# Side-chain swaps in an antibody Fv against a LysM domain-containing protein

The target is a LysM domain-containing protein from Cytophagales.

Target sequence: MAIINIKVQDRQTLLDVAVQYLGDATGAIYLAQLNNISITENLEAGQILKIDTDQVIDSKVVSYLREKDVVPITD

Starting Fv, with VH and VL each numbered sequentially: VH: EVQLVQSGAEVKKPGESLNISCKASGYTLTDLIIAWVRQLPGKGLEWMGIILIDYDATRYSPSFQGQVTISADKSISTAYLQWRSLKASDSAVYYCARYDSKLLTPGLWGRGTLVTVSS VL: QSVLTQPPSVSGAPGQRVTISCAGSSSSIIAGYNVYWYQQLPGTAPKLLIYGNNKRPSGVPDRFSGSKSGTSASLAITGLQAEDEADYYCQSQDYSDPSIEVFGTGTKVTVL

Folding the sequences together gives this model.
Amino acid sequence: MAIINIKVQDRQTLLDVAVQYLGDATGAIYLAQLNNISITENLEAGQILKIDTDQVIDSKVVSYLREKDVVPITD
Amino acid sequence: EVQLVQSGAEVKKPGESLNISCKASGYTLTDLIIAWVRQLPGKGLEWMGIILIDYDATRYSPSFQGQVTISADKSISTAYLQWRSLKASDSAVYYCARYDSKLLTPGLWGRGTLVTVSS
Amino acid sequence: QSVLTQPPSVSGAPGQRVTISCAGSSSSIIAGYNVYWYQQLPGTAPKLLIYGNNKRPSGVPDRFSGSKSGTSASLAITGLQAEDEADYYCQSQDYSDPSIEVFGTGTKVTVL
Repeated sequence: MAIINIKVQDRQTLLDVAVQYLGDATGAIYLAQLNNISITENLEAGQILKIDTDQVIDSKVVSYLREKDVVPITD
Repeated sequence: EVQLVQSGAEVKKPGESLNISCKASGYTLTDLIIAWVRQLPGKGLEWMGIILIDYDATRYSPSFQGQVTISADKSISTAYLQWRSLKASDSAVYYCARYDSKLLTPGLWGRGTLVTVSS
Repeated sequence: QSVLTQPPSVSGAPGQRVTISCAGSSSSIIAGYNVYWYQQLPGTAPKLLIYGNNKRPSGVPDRFSGSKSGTSASLAITGLQAEDEADYYCQSQDYSDPSIEVFGTGTKVTVL
């Protein structure tokens, strides 16, 4: 388990955070459990969330988004 | 009141295709997360996979990847479990279950669909 | 692939306490992830009994309790009643992929 803290960016949902840091939206359930929040919680910009970097689902997606400086947003 | 209504029992032969459904009825409009769970006769529960319907995102247990297809039609709040070619070993009860967004686990279950595959 | 092992059966007389253990194939599964418990009465769909290791949904009697200690989780049933005769499953996540859920092997509770 390799926990990091990240800051939620403007207009991100928990599923967007899962895509950004785990590479797959289905990771949102795990993120909700790790952070003790509802899957549907409205996140605020600057909110701190824990990510376990040992639990990346798709590292190619994570690397691609980081390389292109793309922040996933839903809505 | 929200319910999961599963399609009726199926009797099939090996090699045939099958599509079973799970419809959420009631006032559930967003954030449907549906899991499929298999129960072989006299055996325990097996998590098969999940679909986040609003995102068309799926994840499979390794034991079921490539064996079934999970899909959905968001417009009618329905998830599907599909086989391209059934085997006798697919005979089981198949449950769908909806994740509760706060409890973070399946909290609402369908009644199950009995699938019987015999030569 | 992670495995959650439960005893195949436990039994008790009415009014007694029974416990059901749930142990992961890796000790980090139980220690690192929430554990859930389900009751399946004969011929019915499973019903959520315990979530978040030790919390009860509305409508679940307080004679059902969950606990987690180190590498093991446990469901306790106190004041055992005939209606508690059912199969019980723990559930948690796969160690290598937390988006994948795993059910325990199941325990039949028999009321004597």

All structures and outcomes here are computed predictions of the binding interface, not measurements.

## Aspartate in place of VH Tyr55, tryptophan in place of VL Gly32

VH Tyr55, in CDR-H2, rests on target Leu15, while VL Gly32, in CDR-L1, only grazes target Met1. Together, these swaps weaken predicted binding, so the starting design remains the incumbent.

No reliable pose emerges. A charge beside leucine or a bulky ring replacing glycine could each be responsible.

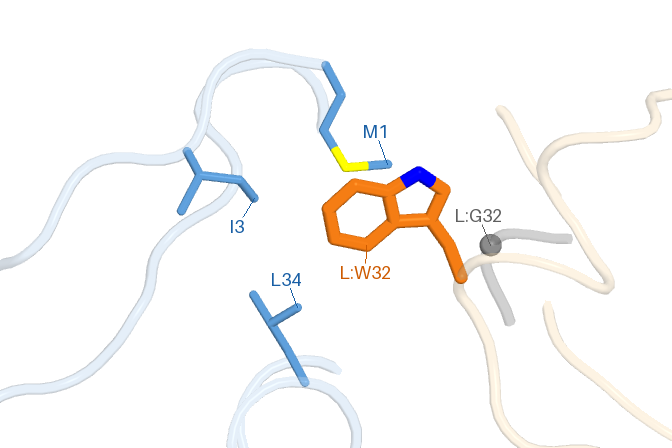
Tryptophan in place of VL Gly32 near target Met1, Ile3 and Leu34, with the old side chain gray, the new one orange and the target blue. Each close-up shows one of several predicted models, with close polar atoms joined by dashes; the text goes by what most predictions agree on, which may be fewer bonds.

## Phenylalanine in place of VL Tyr33

This CDR-L1 tyrosine lies against target Tyr30. What removing its hydroxyl does, basically, is boost predicted binding by a wide margin. This design becomes the incumbent.

The ring keeps Tyr30 and adds target Gln55, and VL Pro98 reaches target Ile57, although VL Tyr95 loses its backbone hydrogen bond to Gln55. A less polar ring probably settles more comfortably here.

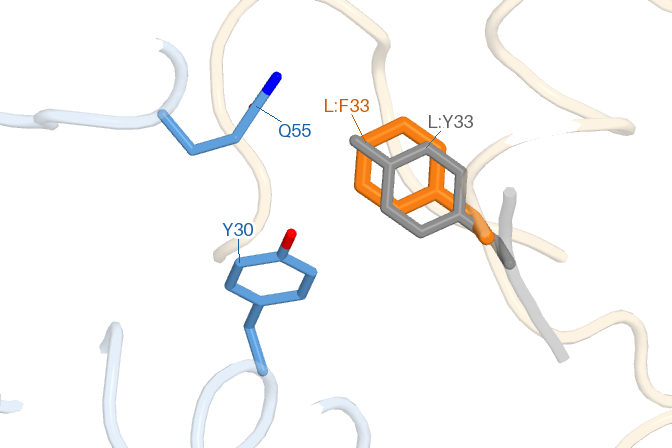
Phenylalanine in place of VL Tyr33, with target Tyr30 and Gln55.

## Leucine in place of VL Ile100

This CDR-L3 isoleucine has no lasting contact with the target. The complex with leucine here is likely looser than the incumbent's.

Leucine makes no steady contact either, yet VH Arg59 loses its salt bridge to target Asp24 and VL Pro98 leaves target Ile57. The effect seems indirect, perhaps through loop shape.

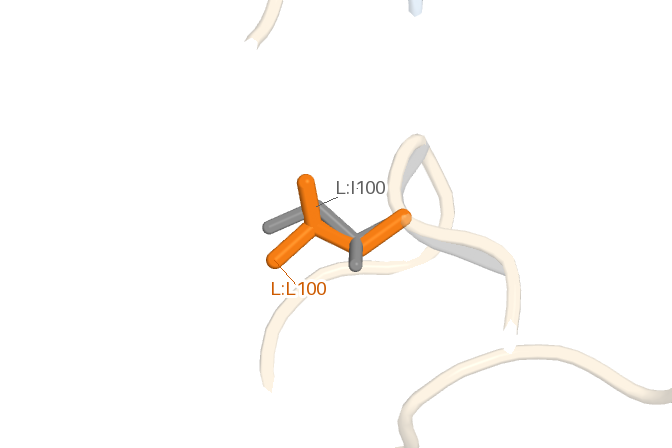
Leucine in place of VL Ile100, with no target residue close enough to draw.

## Valine in place of VH Tyr55, leucine in place of VH Ala57

In the incumbent, VH Tyr55 touches target Leu15 and Ala25 and hydrogen-bonds to Asp16. Its CDR-H2 neighbor Ala57 just brushes target Ala25 and Thr26. With both swaps, the binder should bind much less avidly than the incumbent.

The model finds no convincing pose. Both designs lacking Tyr55 fare poorly, hinting that its ring matters, but each carries a second swap.

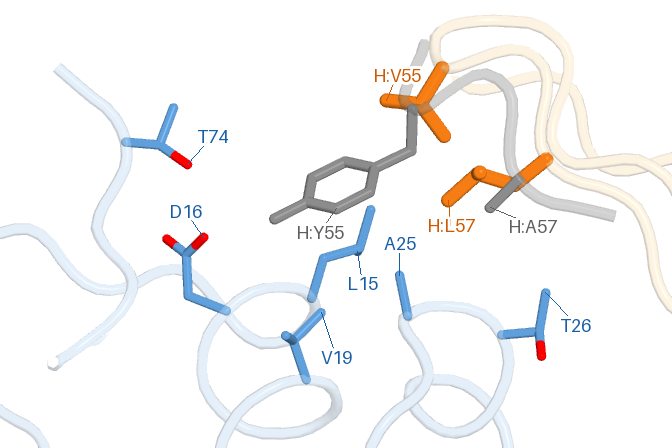
Valine in place of VH Tyr55 and leucine in place of VH Ala57, near target Leu15, Asp16, Ala25 and Thr26.

## Aspartate in place of VL Tyr36

VL Tyr36, in CDR-L1, hydrogen-bonds to target Gln33. The aspartate variant's predicted grip loosens sharply.

Its placement on the target is uncertain. Aspartate can accept hydrogen bonds, but is probably too short to stand in for tyrosine.

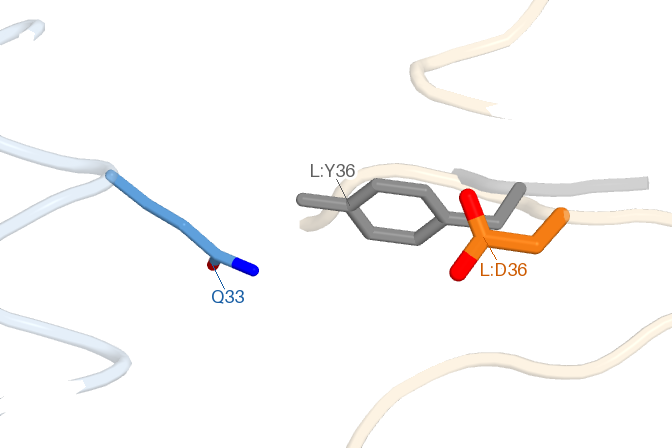
Aspartate in place of VL Tyr36, with target Gln33.

## Leucine in place of VH Ile33, phenylalanine in place of VL Tyr36

VH Ile33, in CDR-H1, touches target Ile29 and Ile39, and VL Tyr36 bonds to target Gln33. This pair of swaps greatly weakens modelled binding.

Leucine keeps only Ile29, and phenylalanine, lacking the hydroxyl, hardly meets Gln33. VH Leu104 also loses its backbone bond to Gln33, and the salt bridge to target Asp24 goes. New contacts between VH Ser101 and target Thr40 apparently cannot compensate. Either swap could be to blame.

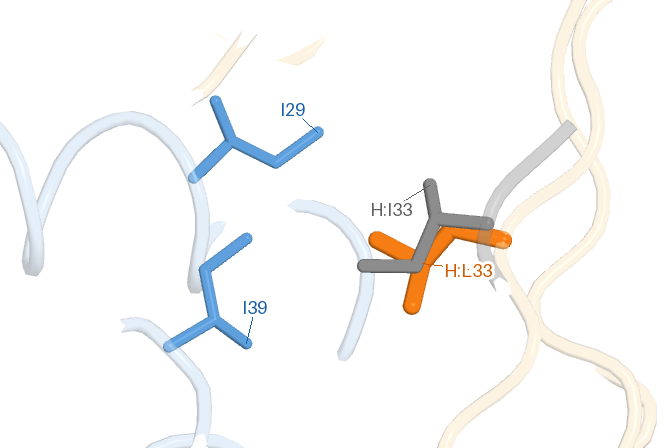
Leucine in place of VH Ile33, with target Ile29 and Ile39.

## Glutamine in place of VH Ser101

This CDR-H3 serine uses its backbone to hydrogen-bond with target Ser38 and the backbone of Ile39. What glutamine does here is reduce predicted binding.

Those bonds survive and the side chain gains target Thr40, so the contacts do not explain the decline. Confining a long, polar side chain may carry a cost.

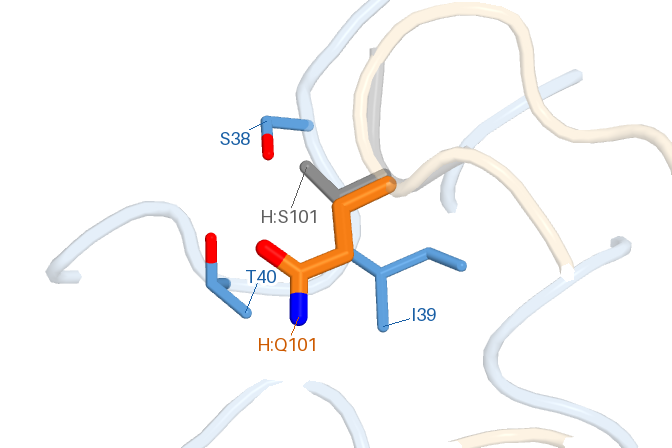
Glutamine in place of VH Ser101, with target Ser38, Ile39 and Thr40.

## Glutamate in place of VL Asp97

VL Asp97, in CDR-L3, only skims target Ile57. With glutamate, the complex is likely looser than the incumbent's.

The pose shifts. Glutamate meets Ile57 and hydrogen-bonds to target Ser59, but sits near the like charge of target Asp58. VH Arg59 trades its salt bridge for hydrogen bonds to target Thr26 and Tyr30, and VH Ser101 loses its backbone bonds. The new arrangement seems to cost more than it gains.

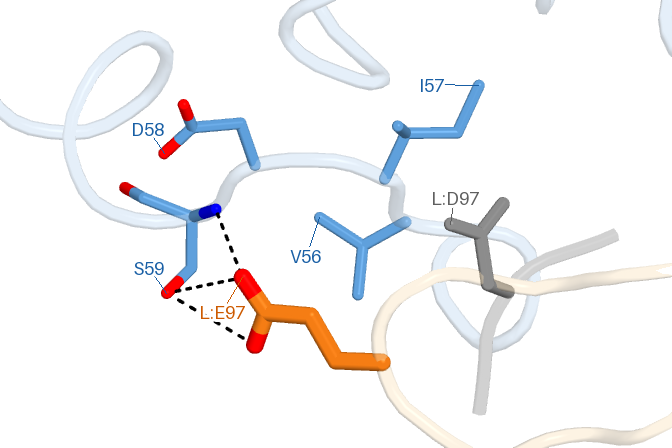
Glutamate in place of VL Asp97 near target Ile57, Asp58 and Ser59, with the old binder laid onto the new pose.

## Leucine in place of VH Ile33, alone

The incumbent's isoleucine spans target Ile29 and Ile39. With leucine as the only swap, the binder should bind far less avidly.

No dependable pose is found. The two residues are equal in size and both nonpolar, so where the side chain branches probably matters.

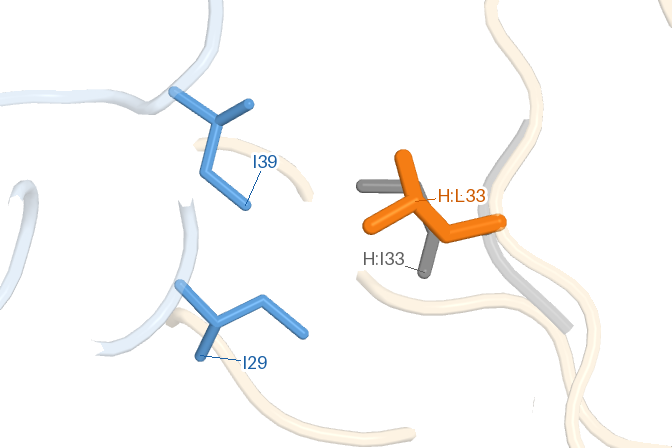
Leucine in place of VH Ile33, beside target Ile29 and Ile39.

## Phenylalanine in place of VH Leu52, isoleucine in place of VH Tyr99

VH Leu52, in CDR-H2, sits on target Leu15, Ala25 and Thr26. VH Tyr99, in CDR-H3, leans on target Ile29. This variant's predicted grip loosens.

Phenylalanine exchanges Ala25 for Ile29, while isoleucine makes no steady contact and VH Leu104 loses its bond to target Gln33. The missing tyrosine ring is a plausible cause, though this design cannot separate the swaps.

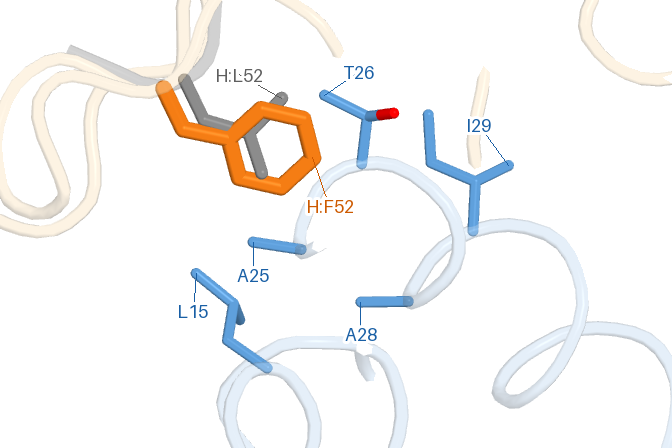
Phenylalanine in place of VH Leu52, with target Leu15, Ala25, Thr26 and Ile29.

## Phenylalanine in place of VH Leu52, alone

The same leucine, on target Leu15, Ala25 and Thr26, now changes while VH Tyr99 stays. The swap strengthens predicted binding, and this design takes over as incumbent.

Phenylalanine again touches Leu15, Thr26 and Ile29, and its broad face probably covers this mostly nonpolar patch more fully. That points to the Tyr99 swap as the previous design's liability.

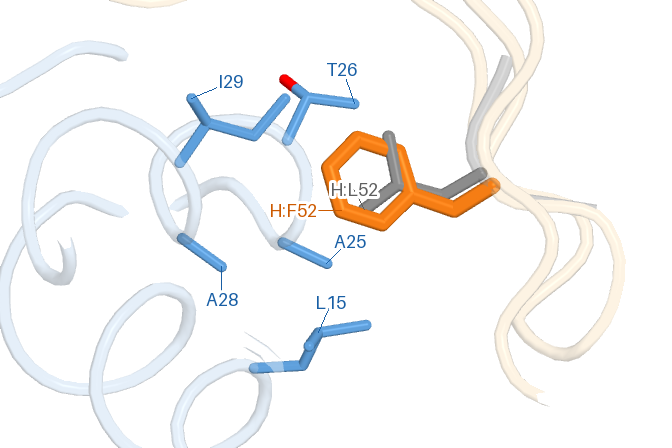
Phenylalanine in place of VH Leu52, among target Leu15, Ala25, Thr26 and Ile29.

## Phenylalanine in place of VH Ile33, threonine in place of VH Arg59

VH Ile33 now touches just target Ile39. VH Arg59, in CDR-H2, pairs with target Asp24 and lies against Thr26. What these swaps do is cut predicted binding severely.

The pose cannot be trusted. Threonine cannot form the salt bridge and phenylalanine may crowd its site, but neither effect is isolated.

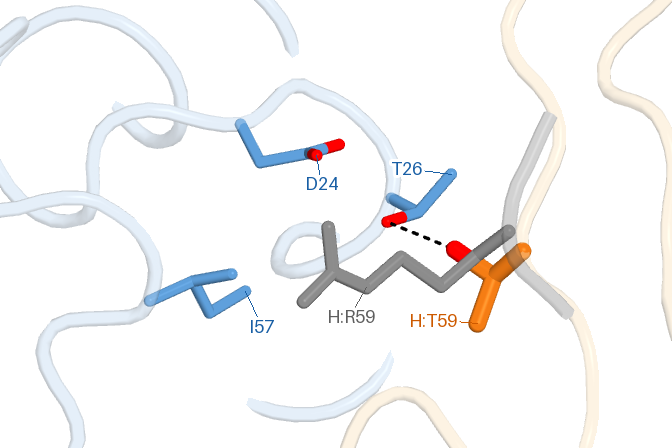
Threonine in place of VH Arg59, with target Asp24, Thr26 and Ile57.

## Aspartate in place of VH Lys102

This CDR-H3 lysine makes glancing contact with target Ser38. With the charge reversed, the complex is likely about as tight as before, and the incumbent stays.

Aspartate hydrogen-bonds to Ser38, but a bond at the rim may be worth little more than one to water.

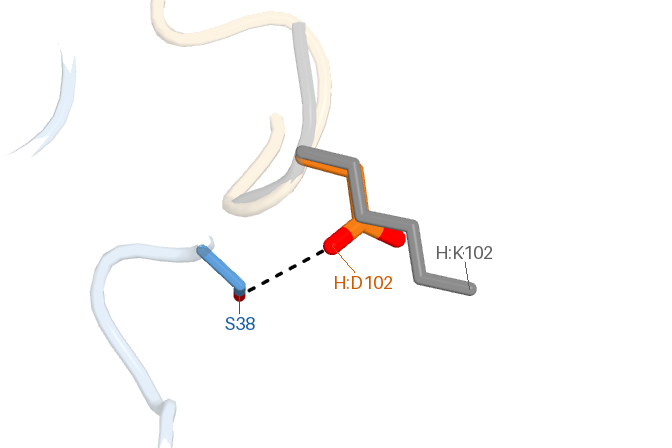
Aspartate in place of VH Lys102, with target Ser38.

## Leucine in place of VH Ala57, valine in place of VH Ser101

VH Ala57 scarcely reaches target Ala25 and Thr26, and VH Ser101 makes backbone bonds to target Ser38 and Ile39. This binder should bind more avidly than the incumbent, which it replaces.

Leucine settles onto Ala25 and Thr26, while valine keeps the backbone bonds and adds target Thr40. VL Asp97 gains target Ile57, though VH Phe52 leaves Leu15. Extra nonpolar packing probably helps, but neither swap can claim the credit alone. Glutamine also reached Thr40, so that contact is not sufficient.

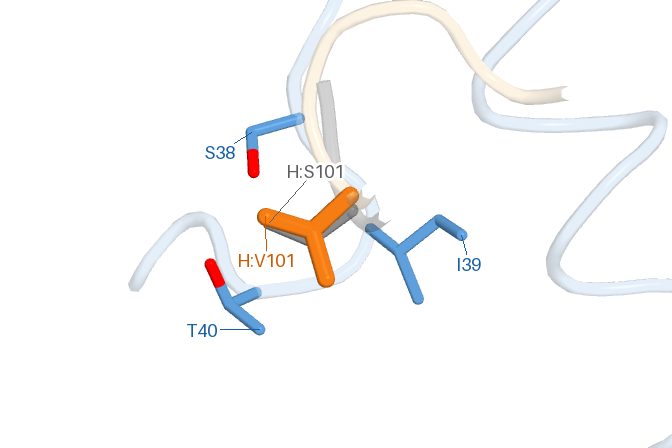
Valine in place of VH Ser101, with target Ser38, Ile39 and Thr40.

## Tryptophan in place of VH Leu104, tyrosine in place of VL Asp97

VH Leu104, in CDR-H3, nestles against target Ala32, Gln33 and Ile39, with a backbone bond to Gln33. VL Asp97 touches target Ile57. The variant's predicted grip loosens.

Tryptophan reaches target Asn36 and bonds to the Ile37 backbone, but gives up Ile39 and the Gln33 bond. Tyrosine finds no steady partner, and VH Val101 loses its bond to target Ser38. Either ring may be too bulky.

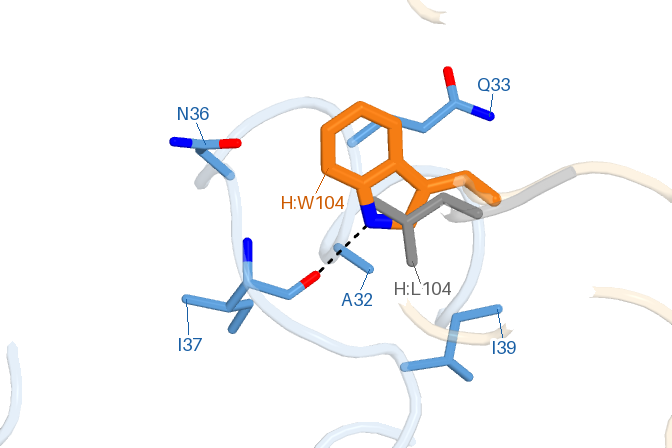
Tryptophan in place of VH Leu104, with target Ala32, Gln33, Asn36, Ile37 and Ile39.

## Leucine in place of VH Ile33, on the current incumbent

With VH Phe52, Leu57 and Val101 present, VH Ile33 still touches target Ile39. Leucine here weakens predicted binding.

This time a pose holds, with leucine on target Ile29 instead of Ile39. Isoleucine's shape seems better suited to reaching Ile39.

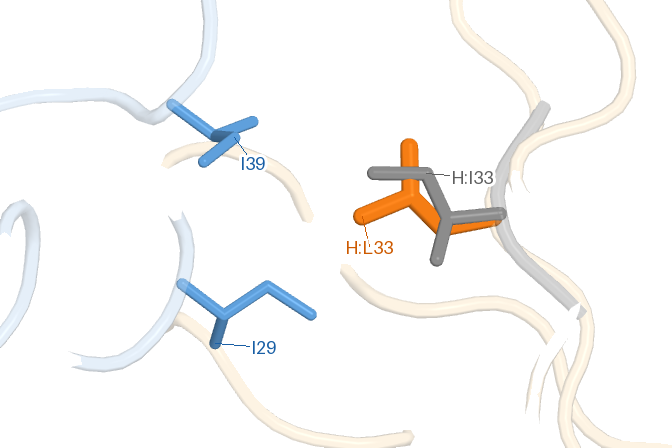
Leucine in place of VH Ile33, near target Ile29 and Ile39.

## Serine in place of VH Tyr99

VH Tyr99 rests against target Ile29. What serine does here is reduce predicted binding drastically.

No credible pose results. As with isoleucine at this position, losing the ring probably leaves a gap beside Ile29.

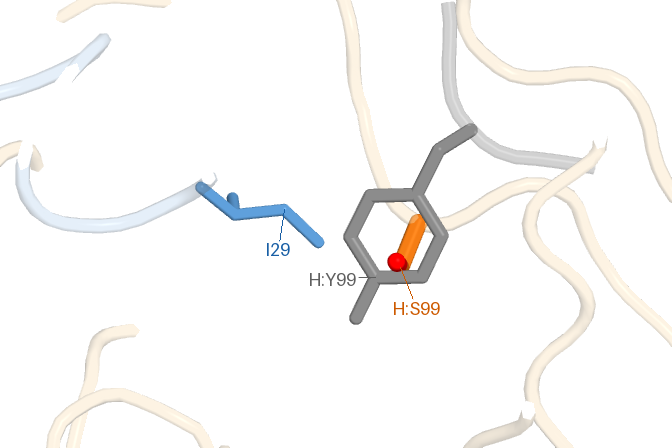
Serine in place of VH Tyr99 near target Ile29, with the variant laid onto the earlier design's pose.

## The best design

The last incumbent carries phenylalanine in place of both VL Tyr33 and VH Leu52, leucine in place of VH Ala57, and valine in place of VH Ser101. Its interface is confidently modelled, and it is predicted to bind far better than the start.

Final sequence: VH: EVQLVQSGAEVKKPGESLNISCKASGYTLTDLIIAWVRQLPGKGLEWMGIIFIDYDLTRYSPSFQGQVTISADKSISTAYLQWRSLKASDSAVYYCARYDVKLLTPGLWGRGTLVTVSS VL: QSVLTQPPSVSGAPGQRVTISCAGSSSSIIAGFNVYWYQQLPGTAPKLLIYGNNKRPSGVPDRFSGSKSGTSASLAITGLQAEDEADYYCQSQDYSDPSIEVFGTGTKVTVL

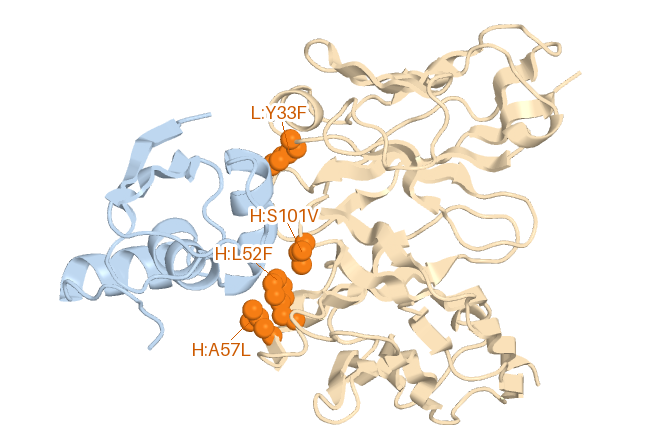
The final complex, with the target pale blue, the binder pale orange and the changed side chains as orange spheres.

## What this target wants

The predictions favor well-fitted nonpolar side chains on the target's helical face: phenylalanine at VL 33 against Tyr30 and Gln55, and phenylalanine at VH 52 with tyrosine at VH 99 against Ile29. Target Ile39 prefers isoleucine to leucine at VH 33. Leucine at VH 57 and valine at VH 101 are favored as a pair.

They also favor keeping the polar anchors: VL Tyr36, VL Gln93 and the VH Leu104 backbone on target Gln33, the VH 101 backbone on Ser38 and Ile39, and VH Arg59 on Asp24. VH Tyr55, on target Leu15, looks worth keeping too, though it, Arg59 and Leu104 are only changed alongside other residues, and Gln93 is never changed.

The models argue against shrinking VH Tyr99, putting aspartate at VL 36 or glutamine at VH 101, and extending a negative charge toward target Asp58. Even VL Ile100, which makes no steady contact, is best left alone.